Biochemist: The target is a phage tail protein from Novosphingobium, possibly just one domain of it, and the binder is a nanobody, numbered sequentially rather than by an antibody scheme.

Target: MAFAGASGKAIYVSQNSPLPVTSNACPAIPLSGTTSANLIAGPYTPIIGRSAILTLSGDWSGMVQLSRSTDGGGTRQPITLGGAPWALFSTNCCESVWDESDAAARLYLEITLTSGTLTYRLSQ

Starting nanobody: QVQLVESGGGLVQAGGSLRLSCAASGFDLSYYNTAWYRQAPGKEREWVAAIQKTGRFKKYADSVKGRFTISRDNAKNTVYLQMNSLKPEDTAVYYCYVESTPDYWGQGTQVTVSA

Structure prediction before any mutation:
Amino acid sequence: MAFAGASGKAIYVSQNSPLPVTSNACPAIPLSGTTSANLIAGPYTPIIGRSAILTLSGDWSGMVQLSRSTDGGGTRQPITLGGAPWALFSTNCCESVWDESDAAARLYLEITLTSGTLTYRLSQ
Amino acid sequence: QVQLVESGGGLVQAGGSLRLSCAASGFDLSYYNTAWYRQAPGKEREWVAAIQKTGRFKKYADSVKGRFTISRDNAKNTVYLQMNSLKPEDTAVYYCYVESTPDYWGQGTQVTVSA
Repeated sequence: MAFAGASGKAIYVSQNSPLPVTSNACPAIPLSGTTSANLIAGPYTPIIGRSAILTLSGDWSGMVQLSRSTDGGGTRQPITLGGAPWALFSTNCCESVWDESDAAARLYLEITLTSGTLTYRLSQ
Repeated sequence: QVQLVESGGGLVQAGGSLRLSCAASGFDLSYYNTAWYRQAPGKEREWVAAIQKTGRFKKYADSVKGRFTISRDNAKNTVYLQMNSLKPEDTAVYYCYVESTPDYWGQGTQVTVSA
């Protein structure tokens, strides 16, 4: 549910019980699709303070790298963790991959396929 | 202005434990991913462990998995490396690293593990 409260139950929005979240409380629109070719999927606009979950499925070979831009997509950088590679996959997964804290950031999946068909979903 | 101060290094026998600390001043670590690197004599500096700014995601080099634990206490503006089951191969200068622009390195703390 897009507006489930902290306890998972529905919350009525009123003057006496406003939404408990900021302007970024709505679920981000998932970044999803299916491809048999190389693809840079995105931008994905993350919700600050929630983990992004990456689901990869299908019968495919190649690499999927989560990357990040803070300049509107002009440059993208592979996500690292303390200088080490991070969020780089060569197999199917369903994993929490990133917590974003910069409202300017946009996320991308950089997909390089050697064979097959990949189905992907980045969501929060 | 910006300062990273590592501490907790020293001499320890194989099988022993040490806890390294990296205290930051002049900026707030809670905005940045951090890591520990190490450099043995005559070798290139190598990544050891990393932790996301919120503490949620951690990664370890294969050589230290199961023995080392990275952690952070943002209220104390400090990152830690708990090193257990130390081996002579862990002997190195250990550096604190902050993944920012520009990135920052501490001055290093020596860890020596004797047989």

How does it sit?

Structural biologist: The structures, and every effect on binding, come from computer prediction rather than measurement. The target's loop from Thr80 to Trp86 lies against the nanobody's framework and CDR residues. CDR2 also covers the target's Ser96 to Trp98 strand and the neighboring Asp99 and Ser101.

Biochemist: What happens with leucine in place of the nanobody's Lys53 and tyrosine in place of Phe57?

Structural biologist: Lys53 hydrogen-bonds to target Ser101, while Phe57 rests on target Trp86 and Ser96 through Asp99. This mutant is predicted to stabilize the complex and becomes the current lead. Leu53 only grazes the target, but Tyr57 keeps most of the ring packing and adds hydrogen bonds to target Ser96, Asp99 and the Trp98 backbone. A hydroxyl plausibly suits this polar edge, though the two replacements cannot be separated.

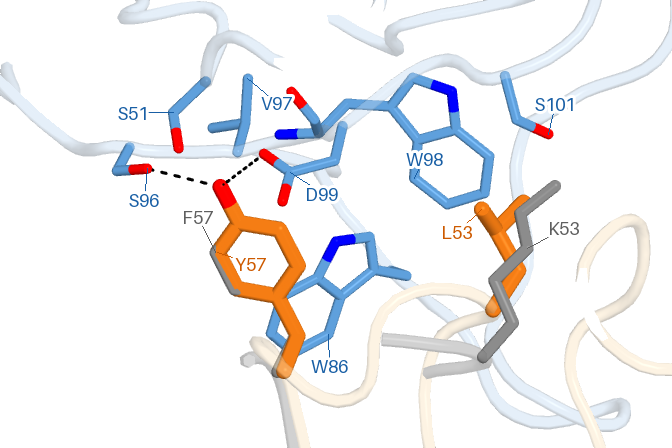
Leucine in place of Lys53 and tyrosine in place of Phe57 near target Trp86, Ser96 to Asp99 and Ser101, with old side chains gray, new ones orange and target residues blue. Each close-up shows one of several predicted models, with close polar atoms joined by dashes; the discussion ignores those that don't recur across predictions.

Biochemist: And leucine in place of the nanobody's Thr54?

Structural biologist: Thr54 touches target Asp99 and hydrogen-bonds to it. Leucine is predicted to stabilize the complex, so it joins the current lead. It lies against target Asp99 and Ser101, while the nanobody's Ser30, Tyr31 and Leu53 gain contacts nearby. Broader packing seems to outweigh the lost hydrogen bond.

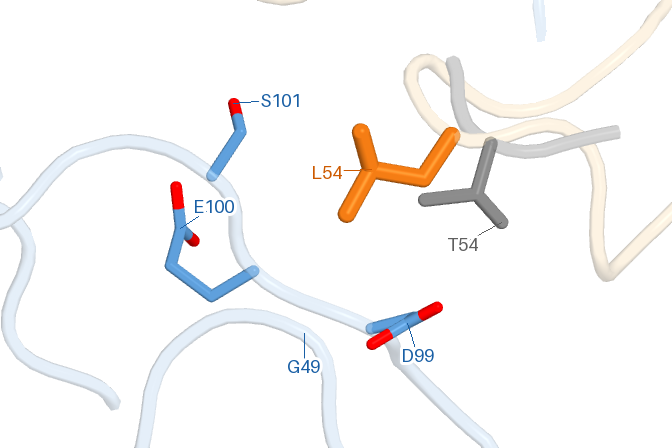
Leucine in place of Thr54, beside target Asp99 and Ser101.

Biochemist: What about leucine in place of the nanobody's Gln52?

Structural biologist: Gln52 sits against target Leu81 and Trp98 and hydrogen-bonds to the target's Asp99 backbone. The replacement is predicted to destabilize the complex greatly, leaving no reliable binding mode. A branched, nonpolar side chain may fit poorly beside that backbone.

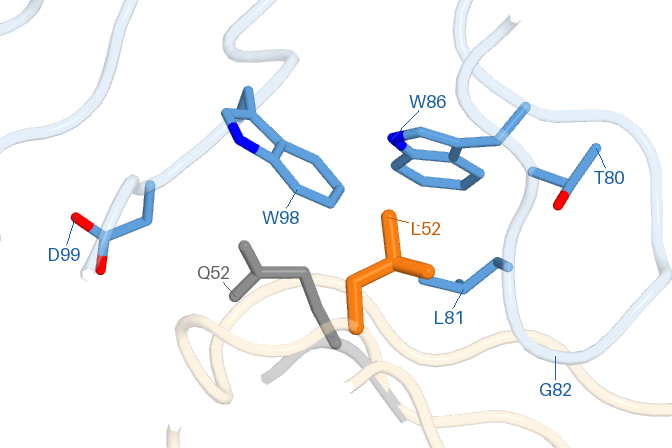
Leucine in place of Gln52, overlaid on the earlier pose near target Leu81, Trp98 and Asp99.

Biochemist: In CDR3, what of glutamate in place of Thr101 and asparagine in place of Asp103?

Structural biologist: Neither original residue makes lasting contact with the target. Together the replacements are predicted to destabilize the complex. The new side chains also stay clear of the target, so contacts do not explain this.

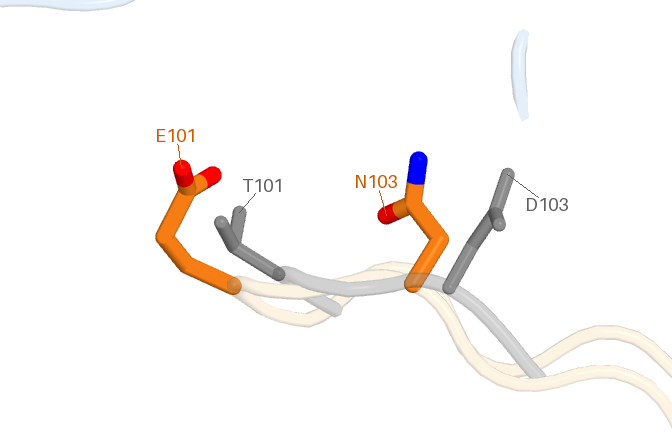
Glutamate in place of Thr101 and asparagine in place of Asp103, with no target residue close enough to show.

Biochemist: Suppose the nanobody has glycine in place of Arg56?

Structural biologist: Arg56 forms a salt bridge with target Asp99 and a hydrogen bond with target Ser51, packing against both. Removing the side chain is predicted to destabilize the complex. Glycine only brushes Asp99, and the lost charge pairing is a likely cause.

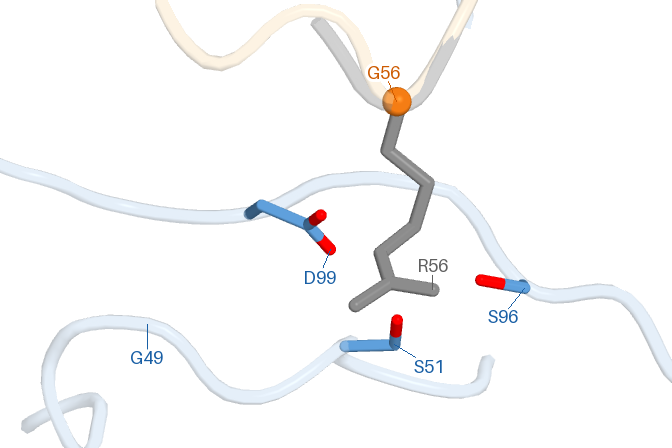
Glycine in place of Arg56, near target Ser51 and Asp99.

Biochemist: How about methionine in place of the nanobody's Ile51 and tryptophan in place of Lys58?

Structural biologist: Both originals just skim target Leu81, and Lys58 also skims target Trp86. This mutant is predicted to destabilize the complex strongly. Contacts at those positions stay marginal, but those gained earlier by the nanobody's Ser30, Tyr31 and Leu53 disappear. A shift in CDR2 might be responsible.

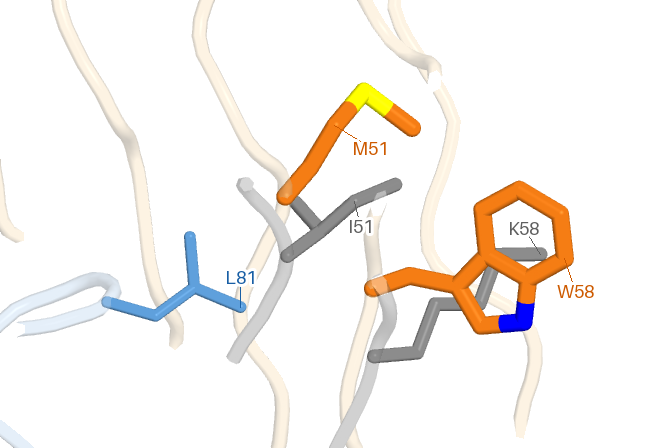
Methionine in place of Ile51 and tryptophan in place of Lys58, with target Leu81.

Biochemist: And glycine in place of the nanobody's Asn33, with serine in place of Lys58?

Structural biologist: Asn33 hydrogen-bonds to the target's Thr80 backbone and touches its Leu81 and Trp98, whereas Lys58 is peripheral. The pair is predicted to destabilize the complex severely, and no dependable pose emerges. Glycine may leave a gap beside Leu81, though serine could contribute too.

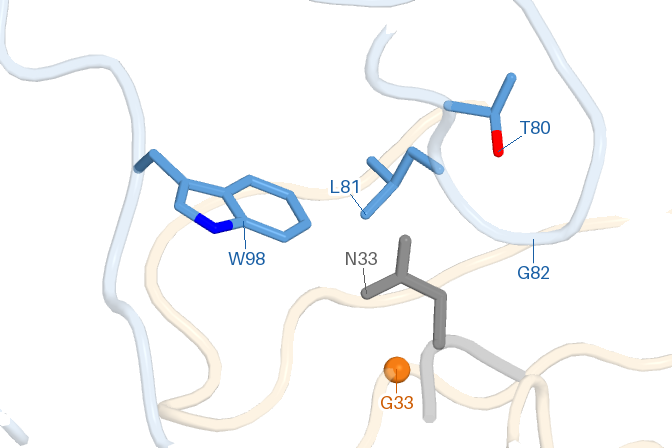
Glycine in place of Asn33, near target Thr80, Leu81 and Trp98.

Biochemist: What about aspartate in place of that Asn33, with leucine in place of Ile51?

Structural biologist: Asn33 has those same contacts, and Ile51 hardly reaches target Leu81. These replacements are predicted to destabilize the complex greatly, leaving its arrangement uncertain. Aspartate cannot normally donate a hydrogen bond and would put charge beside nonpolar side chains, but its effect is not isolated.

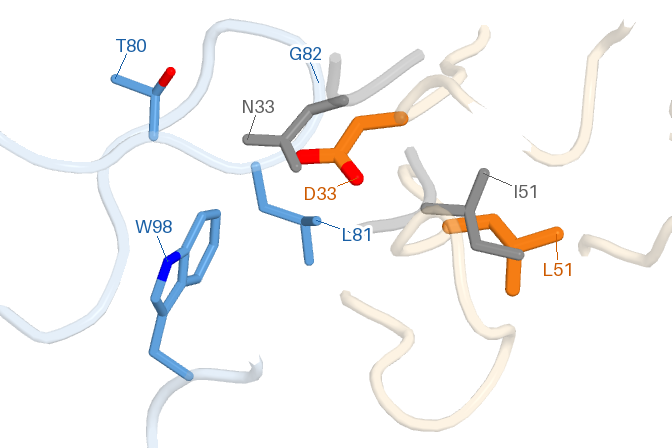
Aspartate in place of Asn33 and leucine in place of Ile51, near target Thr80, Leu81 and Trp98.

Biochemist: How does the nanobody fare with tyrosine in place of Leu54 and histidine in place of Glu99?

Structural biologist: Leu54 covers target Asp99 and Ser101. The nanobody's Glu99 hydrogen-bonds to target Thr80 and the backbone of target Gly82 and Gly83. The mutant is predicted to destabilize the complex sharply, with no convincing placement. Histidine probably cannot reproduce the carboxylate's bonds, and tyrosine may also be too bulky.

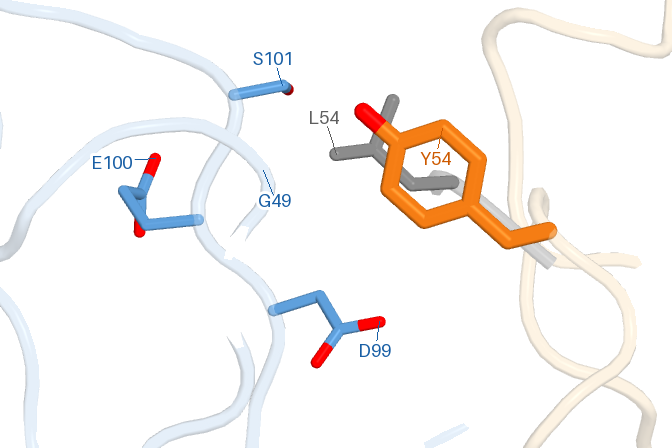
Tyrosine in place of Leu54, beside target Asp99 and Ser101.

Biochemist: And phenylalanine in place of that Leu54, with glutamate in place of Tyr97?

Structural biologist: Leu54 lies on target Asp99 and Ser101, and the nanobody's Tyr97 on target Gly82. This combination is predicted to destabilize the complex heavily, and the pose is unresolved. Glycine exposes backbone that a flat ring can cover, so losing Tyr97 may matter, as may crowding at 54.

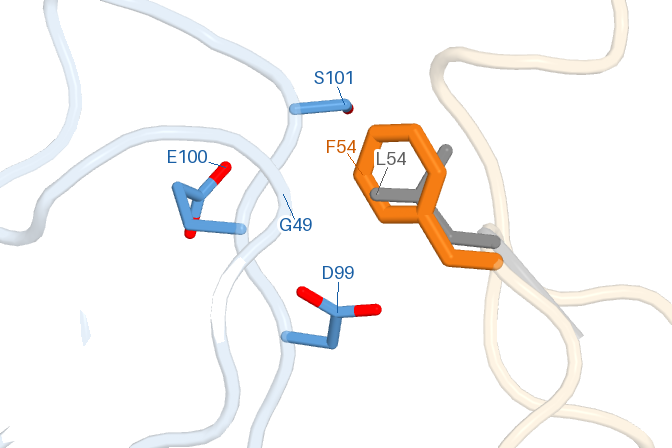
Phenylalanine in place of Leu54, overlaid on the earlier pose near target Asp99 and Ser101.

Biochemist: What does glutamine in place of the nanobody's Ala50 do?

Structural biologist: Ala50 nestles against target Leu81. Glutamine alone is predicted to destabilize the complex greatly, and no trustworthy pose remains. There is probably too little room for a long polar side chain.

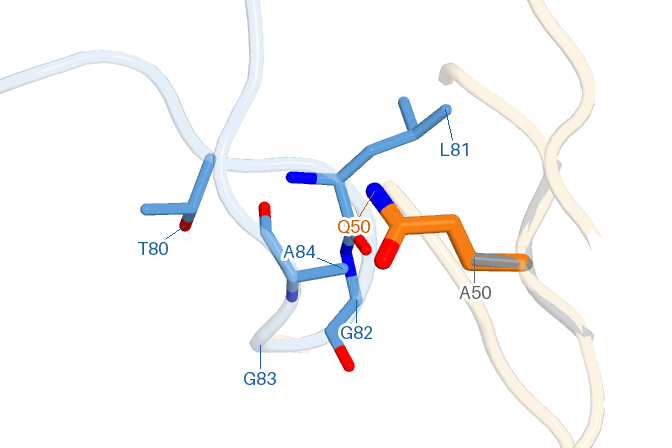
Glutamine in place of Ala50, overlaid on the earlier pose near target Leu81 and Gly82.

Biochemist: What about phenylalanine in place of the nanobody's Tyr57, plus tyrosine in place of Glu99?

Structural biologist: Tyr57 packs along the target's strand and hydrogen-bonds to Ser96 and the Trp98 backbone there, while Glu99 holds the target's Thr80 to Gly83 loop. Changing both is predicted to destabilize the complex severely, without a settled binding mode. The starting design docks with phenylalanine at 57, so suspicion falls mainly on losing Glu99.

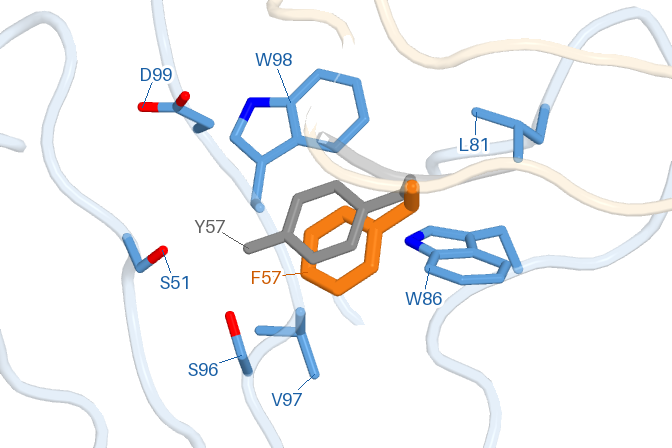
Phenylalanine in place of Tyr57, overlaid on the earlier pose near target Trp86, Ser96 and Trp98.

Biochemist: And histidine in place of the nanobody's Gln52, with tyrosine in place of Arg56?

Structural biologist: Gln52 bonds to the backbone of target Asp99, and Arg56 pairs with its charge. The mutant is predicted to destabilize the complex greatly, and its position is unreliable. Tyrosine cannot form the salt bridge, and a rigid ring at 52 may fit badly.

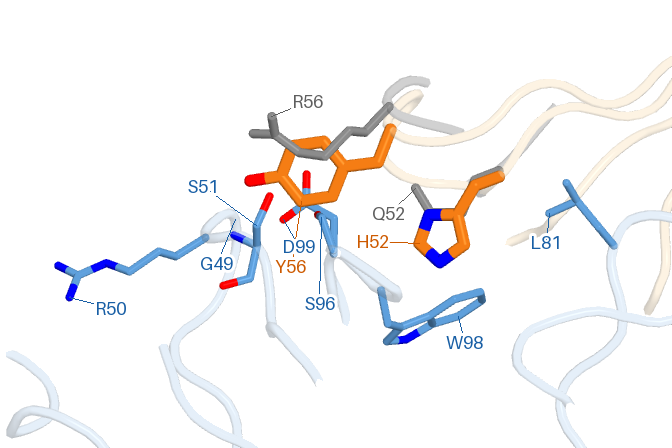
Histidine in place of Gln52 and tyrosine in place of Arg56, overlaid on the earlier pose near target Ser51, Trp98 and Asp99.

Biochemist: What about serine in place of that Gln52, with glutamate in place of Thr101?

Structural biologist: Gln52 touches target Leu81, Trp98 and Asp99, while the nanobody's Thr101 has no steady partner. This mutant is predicted to stabilize the complex, and both replacements enter the current lead. Ser52 makes only faint contact and Glu101 none that persists. The nanobody's Tyr31 now bonds through its backbone to target Ser101, replacing the bond from Ser30, and Leu53 moves from target Trp98 to Asp99. Gln52's hydrogen bond thus looks dispensable. A small residue may let the loops settle, though neither replacement is isolated.

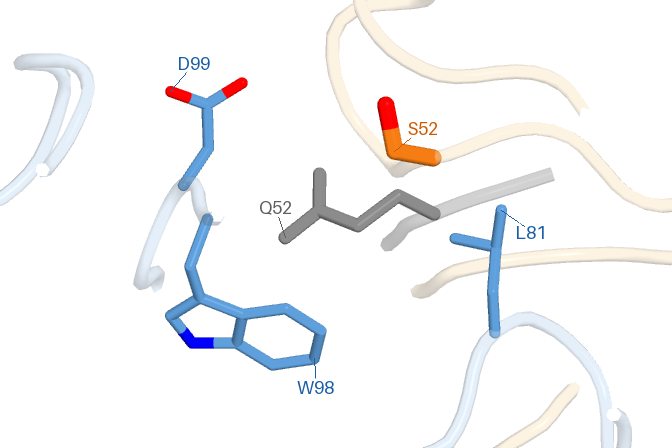
Serine in place of Gln52, near target Leu81, Trp98 and Asp99.

Biochemist: And tryptophan in place of the nanobody's Tyr97?

Structural biologist: Tyr97 rests on target Gly82. The larger ring is predicted to destabilize the complex. It reaches target Gly83 as well, but the nanobody's Arg56 loses its packing on target Asp99. The added bulk may nudge the whole binder.

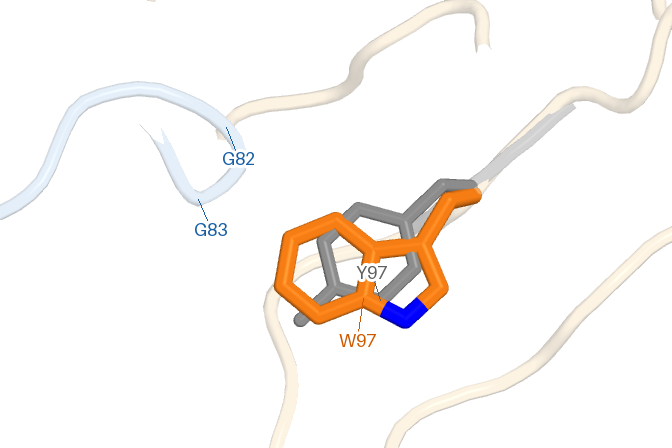
Tryptophan in place of Tyr97 near target Gly82 and Gly83, with the old binder overlaid on the new pose.

Biochemist: What of tryptophan in place of the nanobody's Lys59 and leucine in place of Glu99?

Structural biologist: Lys59 hydrogen-bonds to the target's Pro85 backbone and lies along its Trp86, and Glu99 bonds to target Thr80, Gly82 and Gly83. The pair is predicted to destabilize the complex strongly, giving no credible pose. Leucine offers no side-chain hydrogen bonds and tryptophan may crowd Trp86, so either could be responsible.

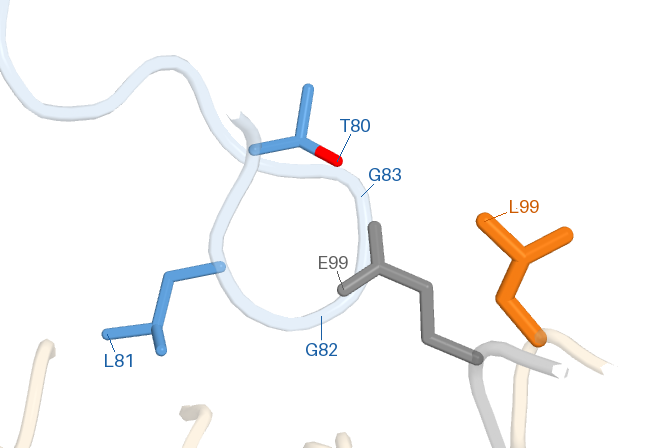
Leucine in place of Glu99, overlaid on the earlier pose near target Thr80, Gly82 and Gly83.

Biochemist: Which design comes out best overall?

Structural biologist: The one carrying Ser52, Leu53, Leu54, Tyr57 and Glu101. It is predicted to form a far more stable complex than the starting nanobody, with a confidently modelled interface.

Final nanobody: QVQLVESGGGLVQAGGSLRLSCAASGFDLSYYNTAWYRQAPGKEREWVAAISLLGRYKKYADSVKGRFTISRDNAKNTVYLQMNSLKPEDTAVYYCYVESEPDYWGQGTQVTVSA

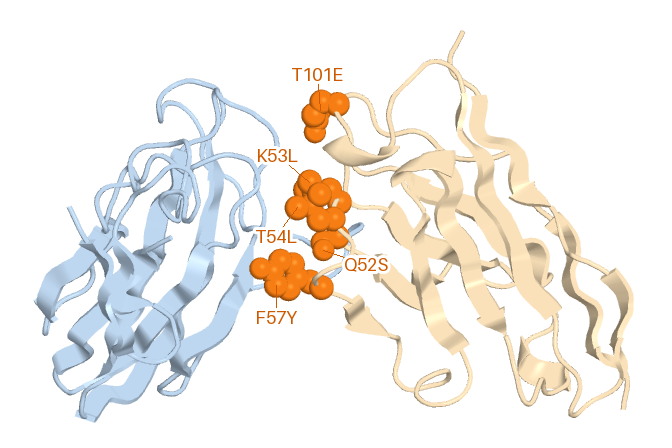
The whole final complex, with the target pale blue, the nanobody pale orange and side chains that differ from the start as orange spheres.

Biochemist: So what does this target want from a binder?

Structural biologist: Around the target's Thr80 to Trp86 loop, the predictions favor a close fit, with small Ala50 and neutral Asn33 against target Leu81, Tyr97 over target Gly82, and Glu99 accepting hydrogen bonds. The nanobody's Ala35, Tyr37, Trp47 and Lys59 complete that surface. Along the target's Ser96 to Ser101 stretch, they favor Tyr57 for packing and hydrogen bonding, Arg56 to pair with target Asp99, and leucine at 54, accompanied by Leu53 and a small serine at 52.

They disfavor glutamine at 50, leucine at 52, glycine at 56 and tryptophan at 97. Changing Asn33, Ile51, Lys58 or Glu99, or putting a ring at 54, also looks risky, though that evidence comes entirely from paired replacements.